Variants of a minibinder against an Actinomycetes ester cyclase

The target is an ester cyclase from Actinomycetes.

Target sequence: MNTTAPALTSAAWVEEFFRHVDAHDFEWVEAALTPDCVIDASGFKETGAEVVVLWMAGFFAAFPDLRHRPYRVISGTDEVAALVQVTGTHTEDLGFPDGAFLPPTGASMDVELAEFWRFEGDRVAEYKVIYDQAGFLAQLGVGV

Starting binder sequence: MSRKEKYRIAKRLLKKYENVESEEYETEKHIYKVEKDSIIIYNKITGEIQIIKNPNPAIILSILYNVLSKE

Structure prediction before any mutation:
Amino acid sequence: MNTTAPALTSAAWVEEFFRHVDAHDFEWVEAALTPDCVIDASGFKETGAEVVVLWMAGFFAAFPDLRHRPYRVISGTDEVAALVQVTGTHTEDLGFPDGAFLPPTGASMDVELAEFWRFEGDRVAEYKVIYDQAGFLAQLGVGV
Amino acid sequence: MSRKEKYRIAKRLLKKYENVESEEYETEKHIYKVEKDSIIIYNKITGEIQIIKNPNPAIILSILYNVLSKE
């Protein structure tokens, strides 16, 4: 069992994905998705690889030092899932899809995500993210 | 404003910025001003000013798209 590139449903692929995400290499990220990729991020449901990138870029706009640390990768036939630890410092406006925003709080956040990628061929067709939104916002002081 | 329309406007403003061309685009709630080295967004309701200076086009686009969603 030897390959010259990481298998699509592997820990190595997940690590490569977040290496590009954390480097702000959004051209690579968009190319890794099907054009009609469906994102479901804890109730944010949209279609389109470009929308997935806009969603990600919004977090990097607010948390320029955002880092993803995947662990506990579970592989299936055409899917891969991971637990992901995410850290960052809230130093710029954080925008939401409904147009609201949260001004910088200076807070550090450390949140755990569950992420799921389903492939069609060599591209992600479904991207699902589950996280504790209330806990995330609480780390930023939202509700005060 | 539809998703297509927001994306089109955001892409137009980004293209002007990348080409070092001035532009001013006004909505009911905001004025978007493309300058030589920044994009300035003035909120007409609150008086708040947001200045975008980011080397990454996708991040600029995301910021513009989100603000347009407040319209």
């Amino acid at each position: 069992m030897n390959t010259t590139a990481p298998a699509l449903t592997s820990a190595a692929w997940v690590e490569e994905f977040f290496r590009h995400v954390d480097a702000h290499d959004f051209e690579w990220v968009e190319a890794a998705l099907t054009p009609d990729c469906v994102i479901d991020a804890s109730g944010f449901k949209e279609t389109g690889a470009e929308v997935v990138v806009l969603w990600m870029a919004g977090f990097f706009a607010a948390f320029p030092d955002l880092r993803h640390r995947p662990y506990r990768v579970i592989s299936g036939t055409d899917e891969v899932a991971a637990l992901v630890q995410v850290t960052g410092t809230h130093t710029e406006d954080l925008g939401f899809p409904d147009g609201a925003f949260l001004p910088p709080t200076g807070a550090s956040m450390d949140v755990e995500l569950a992420e799921f990628w389903r492939f069609e061929g060599d591209r992600v067709a479904e991207y699902k993210v589950i996280y504790d939104q209330a806990g995330f916002l609480a780390q930023l002081g939202v509700g005060v | 404003m539809s998703r297509k329309e927001k994306y089109r406007i955001a892409k137009r403003l980004l293209k002007k910025y990348e080409n070092v061309e001035s532009e001013e685009y006004e909505t009911e709630k905001h004025i978007y001003k493309v300058e030589k080295d920044s994009i300035i967004i003035y909120n007409k309701i609150t008086g708040e000013i947001q200045i975008i200076k980011n080397p990454n086009p996708a991040i600029i686009l995301s910021i513009l798209y989100n603000v347009l969603s407040k319209e």

Every structure and binding outcome described here is a computational prediction, and none comes from an assay.

Each variant is compared with the template, the best design so far, which at first is the starting binder. The first variant combines S69V and K70Y in the binder's second helix and is inferior by the score. Binder Ser69 only grazes target Pro97, Asp98 and Gly99, while Lys70 lies against target Gly99, Ala100 and Phe101. The variant cannot be placed reliably on the target. Losing the flexible lysine may matter, but neither edit is tested alone.

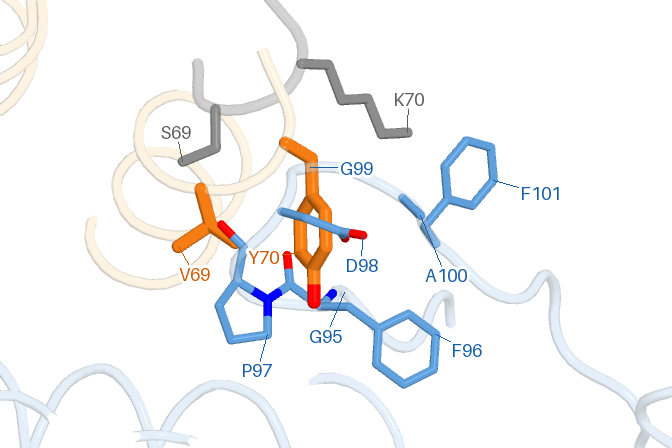
S69V and K70Y are overlaid on the template's pose near target Gly95 to Phe101, with old side chains gray, new ones orange and target residues blue. The close-ups each come from a single predicted structure, whose polar contacts are dashed; the description keeps to bonds found in a majority of the models.

The next variant joins R3M in the first helix, E48N in a strand and L61F in the second helix, and is computed to be unfavorable. In the template, binder Arg3 brushes target Glu46, Thr47 and Val51, binder Glu48 skims target Phe101, and binder Leu61 rests on target Leu54. No dependable pose emerges to show which edit is responsible, and the starting design remains the template.

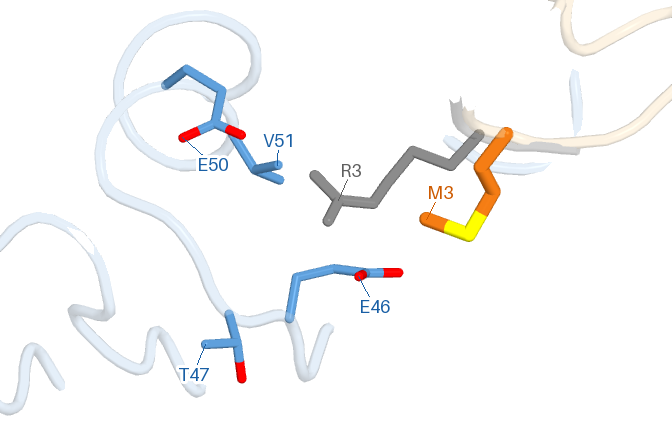
R3M is overlaid on the template's pose beside target Glu46, Thr47, Glu50 and Val51.

S62V, in the second helix, is superior by the score. The serine hydrogen bonds to the backbone of target Leu54 and Gly58 and touches Leu54 and Ala57. Valine keeps only the Ala57 contact, a nonpolar pairing, and the binder shifts. Binder Arg3 gains a hydrogen bond to the backbone of target Thr47, Lys4 a salt bridge with target Glu50, and Tyr7 a hydrogen bond to target Glu30. Meanwhile binder Asn56 leaves target His24 and Phe26, and binder Ile63 leaves target Ala61. The benefit may therefore come largely from a better seated first helix. This variant becomes the template.

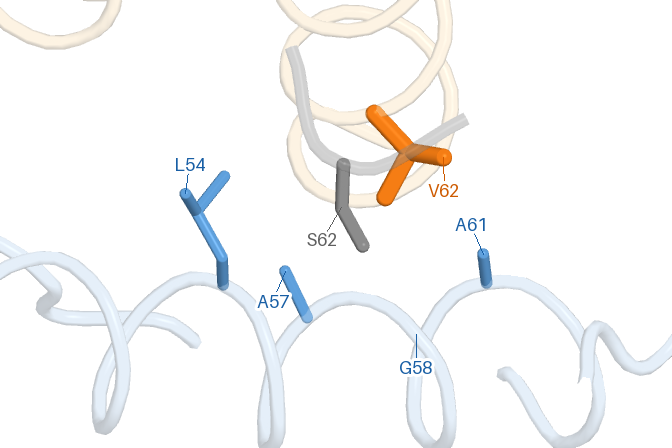
S62V is shown with target Leu54, Ala57, Gly58 and Ala61.

N56Q, in the loop before the second helix, is computed to be strongly unfavorable. In the shifted pose, binder Asn56 hydrogen bonds to the backbone of target Phe60. With glutamine, the binder's placement becomes uncertain. Glutamine carries the same amide one carbon farther out, which suggests that this bond depends on reach as well as chemistry.

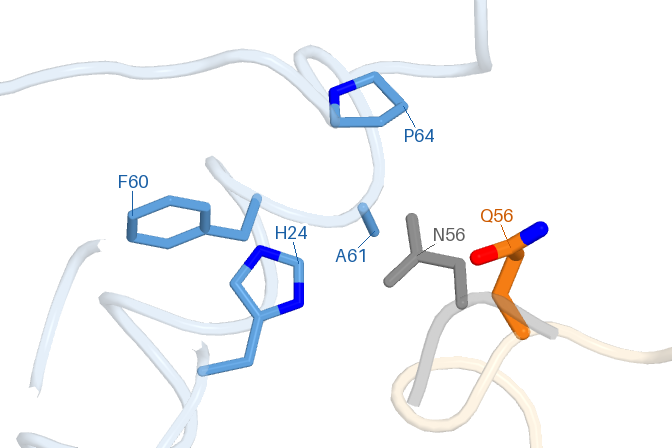
N56Q is overlaid on the template's pose near target His24, Phe60, Ala61 and Pro64.

With R3V, the design is far inferior by the score. Binder Arg3 now forms salt bridges with target Glu46 and Glu50, bonds to the Thr47 backbone and lies against Glu50 and Val51. The variant has no trustworthy pose, plausibly because a short, uncharged valine can neither reach nor complement this acidic patch.

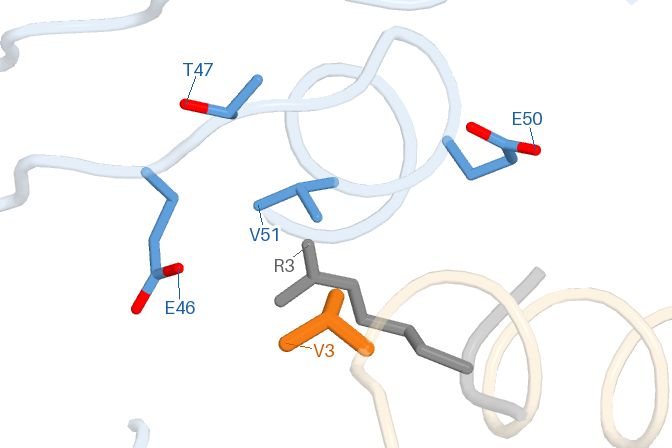
R3V is shown with target Glu46, Thr47, Glu50 and Val51.

Y7N, one turn along the first helix, is computed to be very unfavorable. Binder Tyr7 hydrogen bonds to target Glu30 and spreads its ring across Glu30, Glu50, Val53 and Leu54. Asparagine can also form hydrogen bonds, but is probably too short and polar to fill that space, and the modelled complex is unreliable.

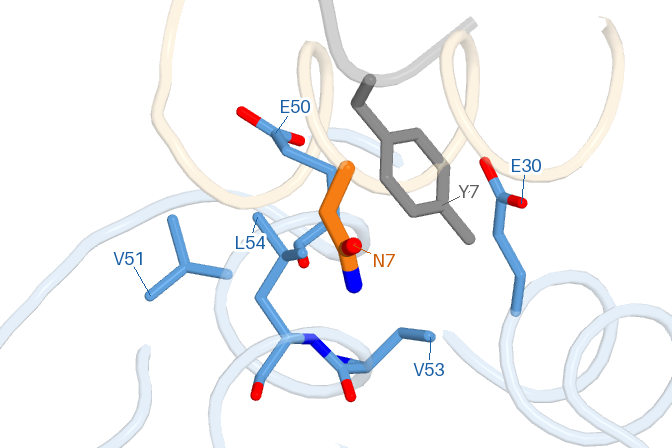
Y7N is overlaid on the template's pose among target Glu30, Glu50, Val53 and Leu54.

A58L, near the start of the second helix, is far inferior by the score. Binder Ala58 nestles among target Phe26, Ala57, Phe60 and Ala61. Although leucine matches these nonpolar surroundings, the variant finds no convincing position. The likely problem is a lack of room for a longer side chain.

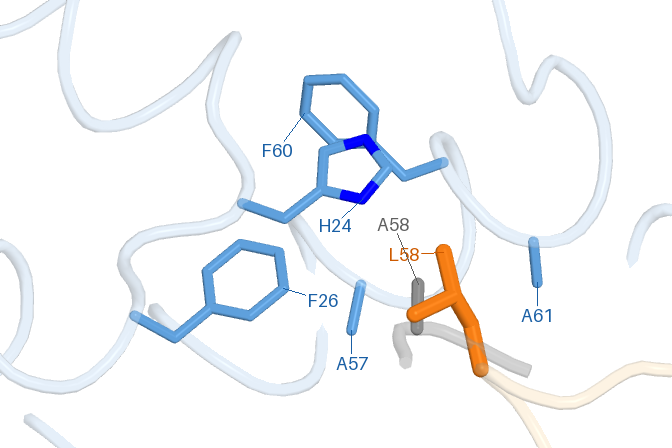
A58L is shown with target His24, Phe26, Ala57, Phe60 and Ala61.

Together, R3H, N56P and A58K are computed to be strongly unfavorable. Histidine is shorter than arginine and mostly neutral, a poor match for target Glu46 and Glu50. Proline has no hydrogen to donate to the backbone of target Phe60, and lysine brings length and charge into the alanine's nonpolar niche. Any of these could contribute, and the pose is too uncertain to say more. The template still carries only S62V.

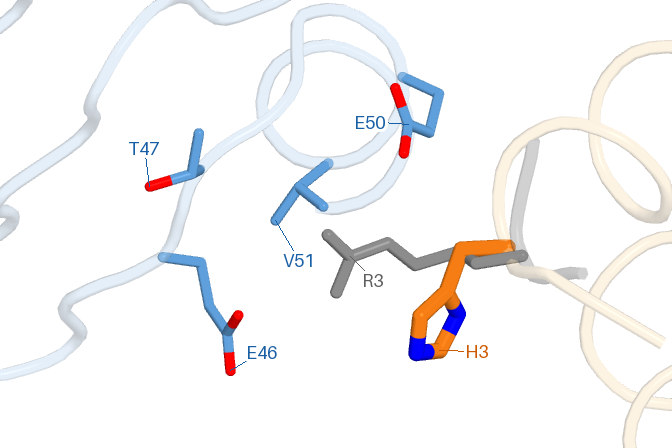
R3H is overlaid on the template's pose beside target Glu46, Thr47, Glu50 and Val51.

K11R, in the first helix, is computed to be favorable. The lysine forms a salt bridge with target Glu30, and arginine keeps it while also leaning on target Phe26. Binder Leu14 gains contact with that ring as binder Ala58 loses it. Arginine's broad, flat charged group probably suits a site where an acid adjoins an aromatic ring. K11R joins the template.

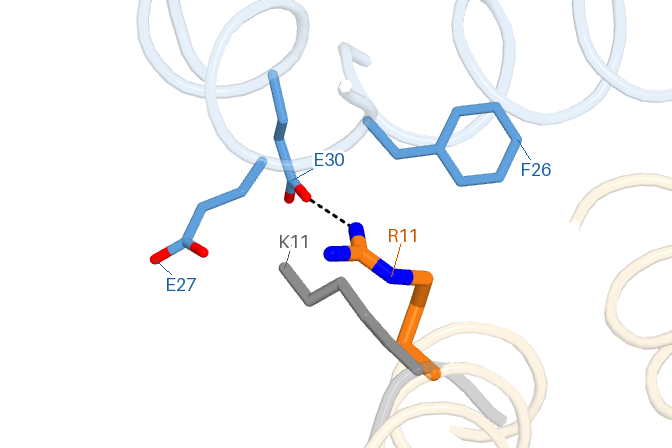
K11R is shown with target Phe26, Glu27 and Glu30.

The variant with I59A and Y65M, both in the second helix, is superior by the score. Binder Ile59 touches target Ala61 and Glu92, whereas alanine touches only Ala61. At binder position 65, methionine rests on target Leu54, as tyrosine does. Trimming bulk may let the helix settle more comfortably, but the contacts do not clearly explain the gain or assign it to either edit. Both are carried forward.

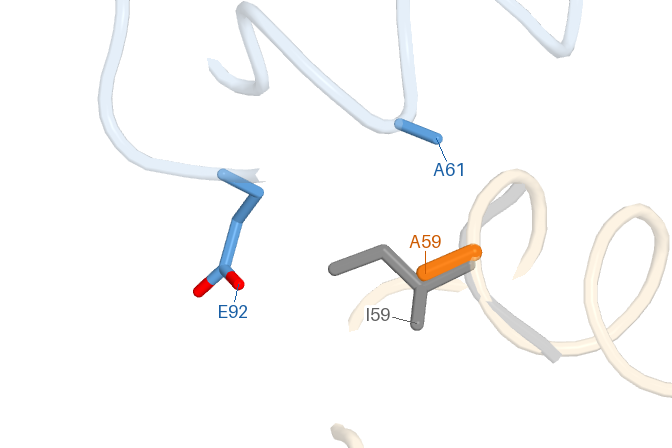
I59A is shown with target Ala61 and Glu92.

Y7A gives a design that is far inferior by the score. Alanine lacks both the hydroxyl that bonds to target Glu30 and the ring that covers target Glu50, Val53 and Leu54, and no reliable pose results. Taken with Y7N, this points to binder Tyr7 as an anchor, though neither variant separates the ring's role from the hydroxyl's.

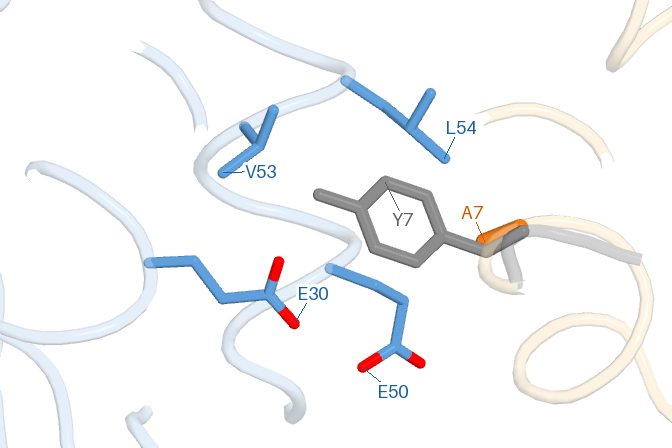
Y7A is overlaid on the template's pose among target Glu30, Glu50, Val53 and Leu54.

The combination of K4L in the first helix, V20G in a loop and A58P in the second helix is computed to be favorable. Binder Leu4 stays against target Glu50 but gives up the lysine's salt bridge, and position 20 has no consistent target contact either way. Binder Pro58 keeps the alanine's contacts with target Ala57 and Phe60 and adds His24 and Phe26. Proline is compact and often fits well in a helix's first turn, so it is a plausible contributor, although no variant isolates it. Elsewhere, binder Asn54 gains a hydrogen bond to target Glu92 and binder Asn56 meets target Pro64, while binder Leu14 and Pro57 draw back from target Phe26 and His24, respectively. All three edits enter the template.

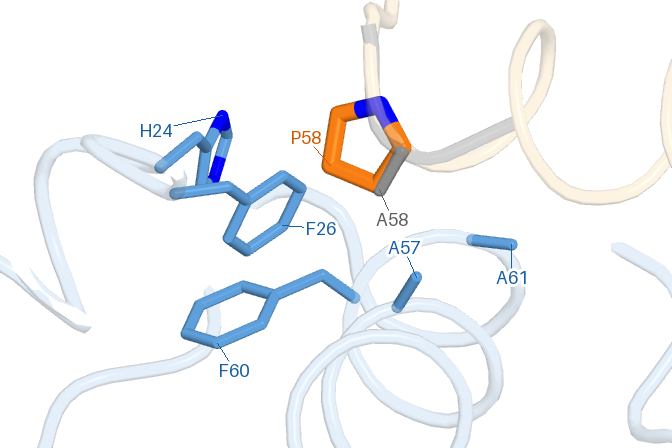
A58P is shown with target His24, Phe26, Ala57, Phe60 and Ala61.

On its own, L61F is inferior by the score. Binder Leu61 lies against target Phe26 and Leu54. Phenylalanine keeps Leu54 but trades Phe26 for Ala57, and the bond from binder Asn54 to target Glu92 disappears. The rigid ring seems to fit this nonpolar gap less well, and the template keeps leucine.

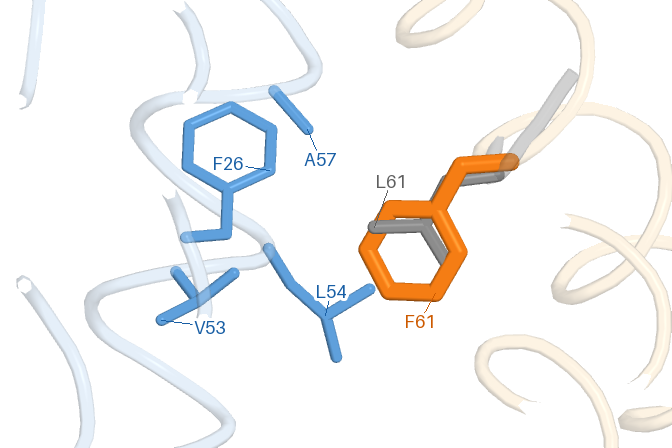
L61F is shown with target Phe26, Val53, Leu54 and Ala57.

V62Y is computed to be unfavorable. Binder Val62 sits on target Ala57, whereas tyrosine lies against target Gly58. Alanine and glycine make a low, smooth stretch of helix, which probably suits a compact partner that allows close approach.

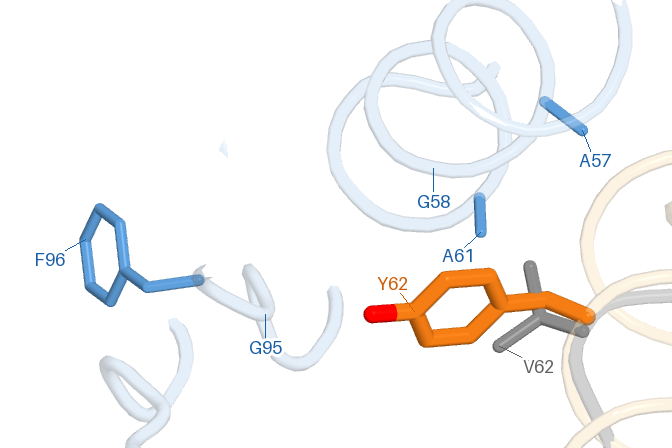
V62Y is shown with target Ala57, Gly58, Ala61, Gly95 and Phe96.

At the same position, V62W is inferior by the score. Tryptophan reaches target Gly58 and Gly95 in place of Ala57, and binder Asn54 loses its bond to target Glu92. Both aromatic replacements abandon Ala57, suggesting that a close fit there is worth more than extra reach. Valine stays.

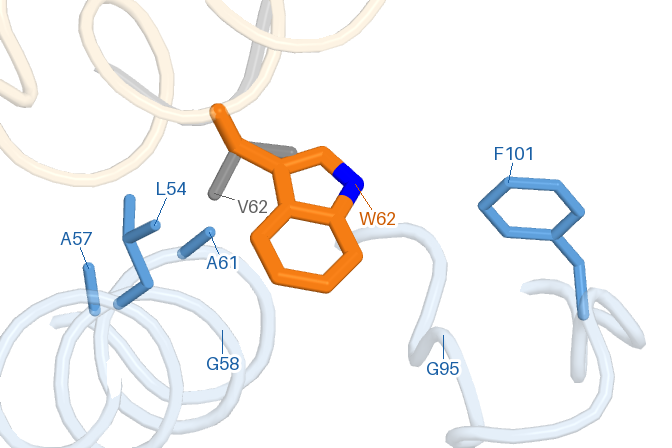
V62W is shown with target Leu54, Ala57, Gly58, Ala61, Gly95 and Phe101.

A variant carrying R3K, P57N and A59L is computed to be strongly unfavorable. Lysine preserves the positive charge at binder position 3, yet loses arginine's hold on target Glu46, Thr47, Glu50 and Val51 and merely grazes Phe44 and Leu54. In the second helix, binder Asn57 lacks the proline's faint contact with target His24, and binder Leu59 meets target His24 instead of Ala61. The bonds from binder Asn54 and Asn56 to target Glu92 and Phe60 also vanish. Charge alone may be insufficient at position 3, but the other edits could equally disturb the fit. None is kept.

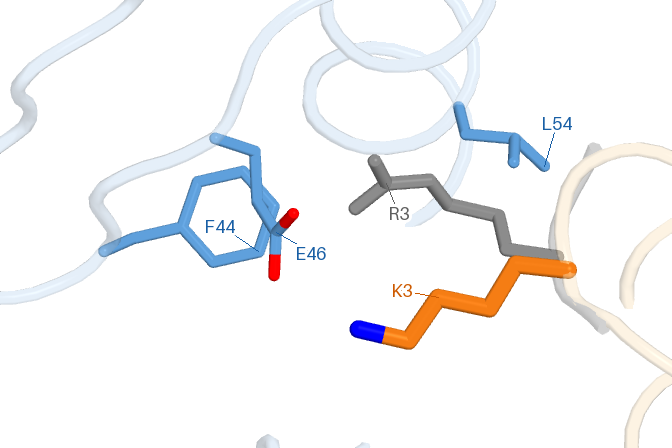
R3K is shown near target Phe44, Glu46 and Leu54, with the template overlaid on the variant's pose.

Pairing Y7K with P58S gives a variant that is far inferior by the score. Lysine could in principle pair with target Glu30 or Glu50, but it lacks the ring that binder Tyr7 lays over target Val53 and Leu54. Serine puts a polar, less rigid residue where binder Pro58 fits against target His24, Phe26, Ala57 and Phe60. Either change could be costly, and the modelled complex is too uncertain to tell their effects apart. The template keeps its tyrosine and proline.

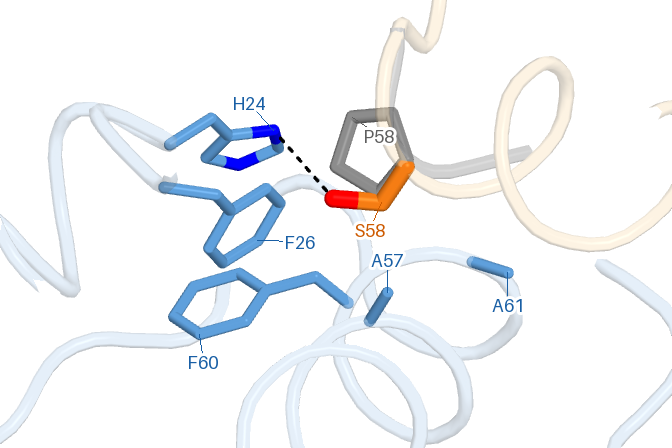
P58S is shown with target His24, Phe26, Ala57, Phe60 and Ala61.

The best design overall carries K4L, K11R, V20G, A58P, I59A, S62V and Y65M. It is far superior to the start by the score, and its interface is predicted with confidence.

Final binder sequence: MSRLEKYRIARRLLKKYENGESEEYETEKHIYKVEKDSIIIYNKITGEIQIIKNPNPPAILVILMNVLSKE

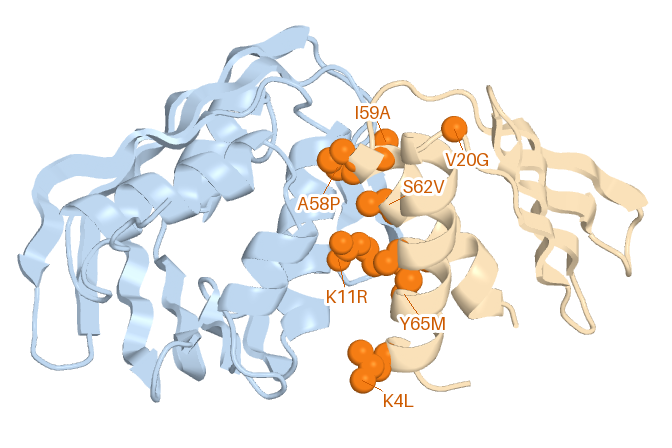
The whole complex is shown with the target pale blue, the binder pale orange and the side chains that differ from the start as orange spheres.

Against this target, the predictions favor a first helix that meets acidic residues with long, positively charged side chains. Binder Arg3 pairs with target Glu46 and Glu50, binder Arg8 and Arg11 with target Glu30, and binder Lys15 with target Glu27. Arginine is preferred to lysine at position 11, where it also reaches target Phe26. Tyrosine at binder position 7 links target Glu30 to the nonpolar Val53 and Leu54, while position 4 can do without a charge.

In the binder's loop, the favored design has Asn54 bonding to target Glu92 and Asn56 to the backbone of target Phe60. Along the second helix, the predictions favor compact nonpolar residues, Pro58, Ala59 and Val62, against the surface around target Ala57, Phe60 and Ala61, with binder Leu61 and Met65 covering target Leu54. They argue against shortening or neutralizing binder Arg3, shrinking Tyr7, lengthening Asn56, placing a long side chain at position 58, or putting aromatic rings at positions 61 and 62.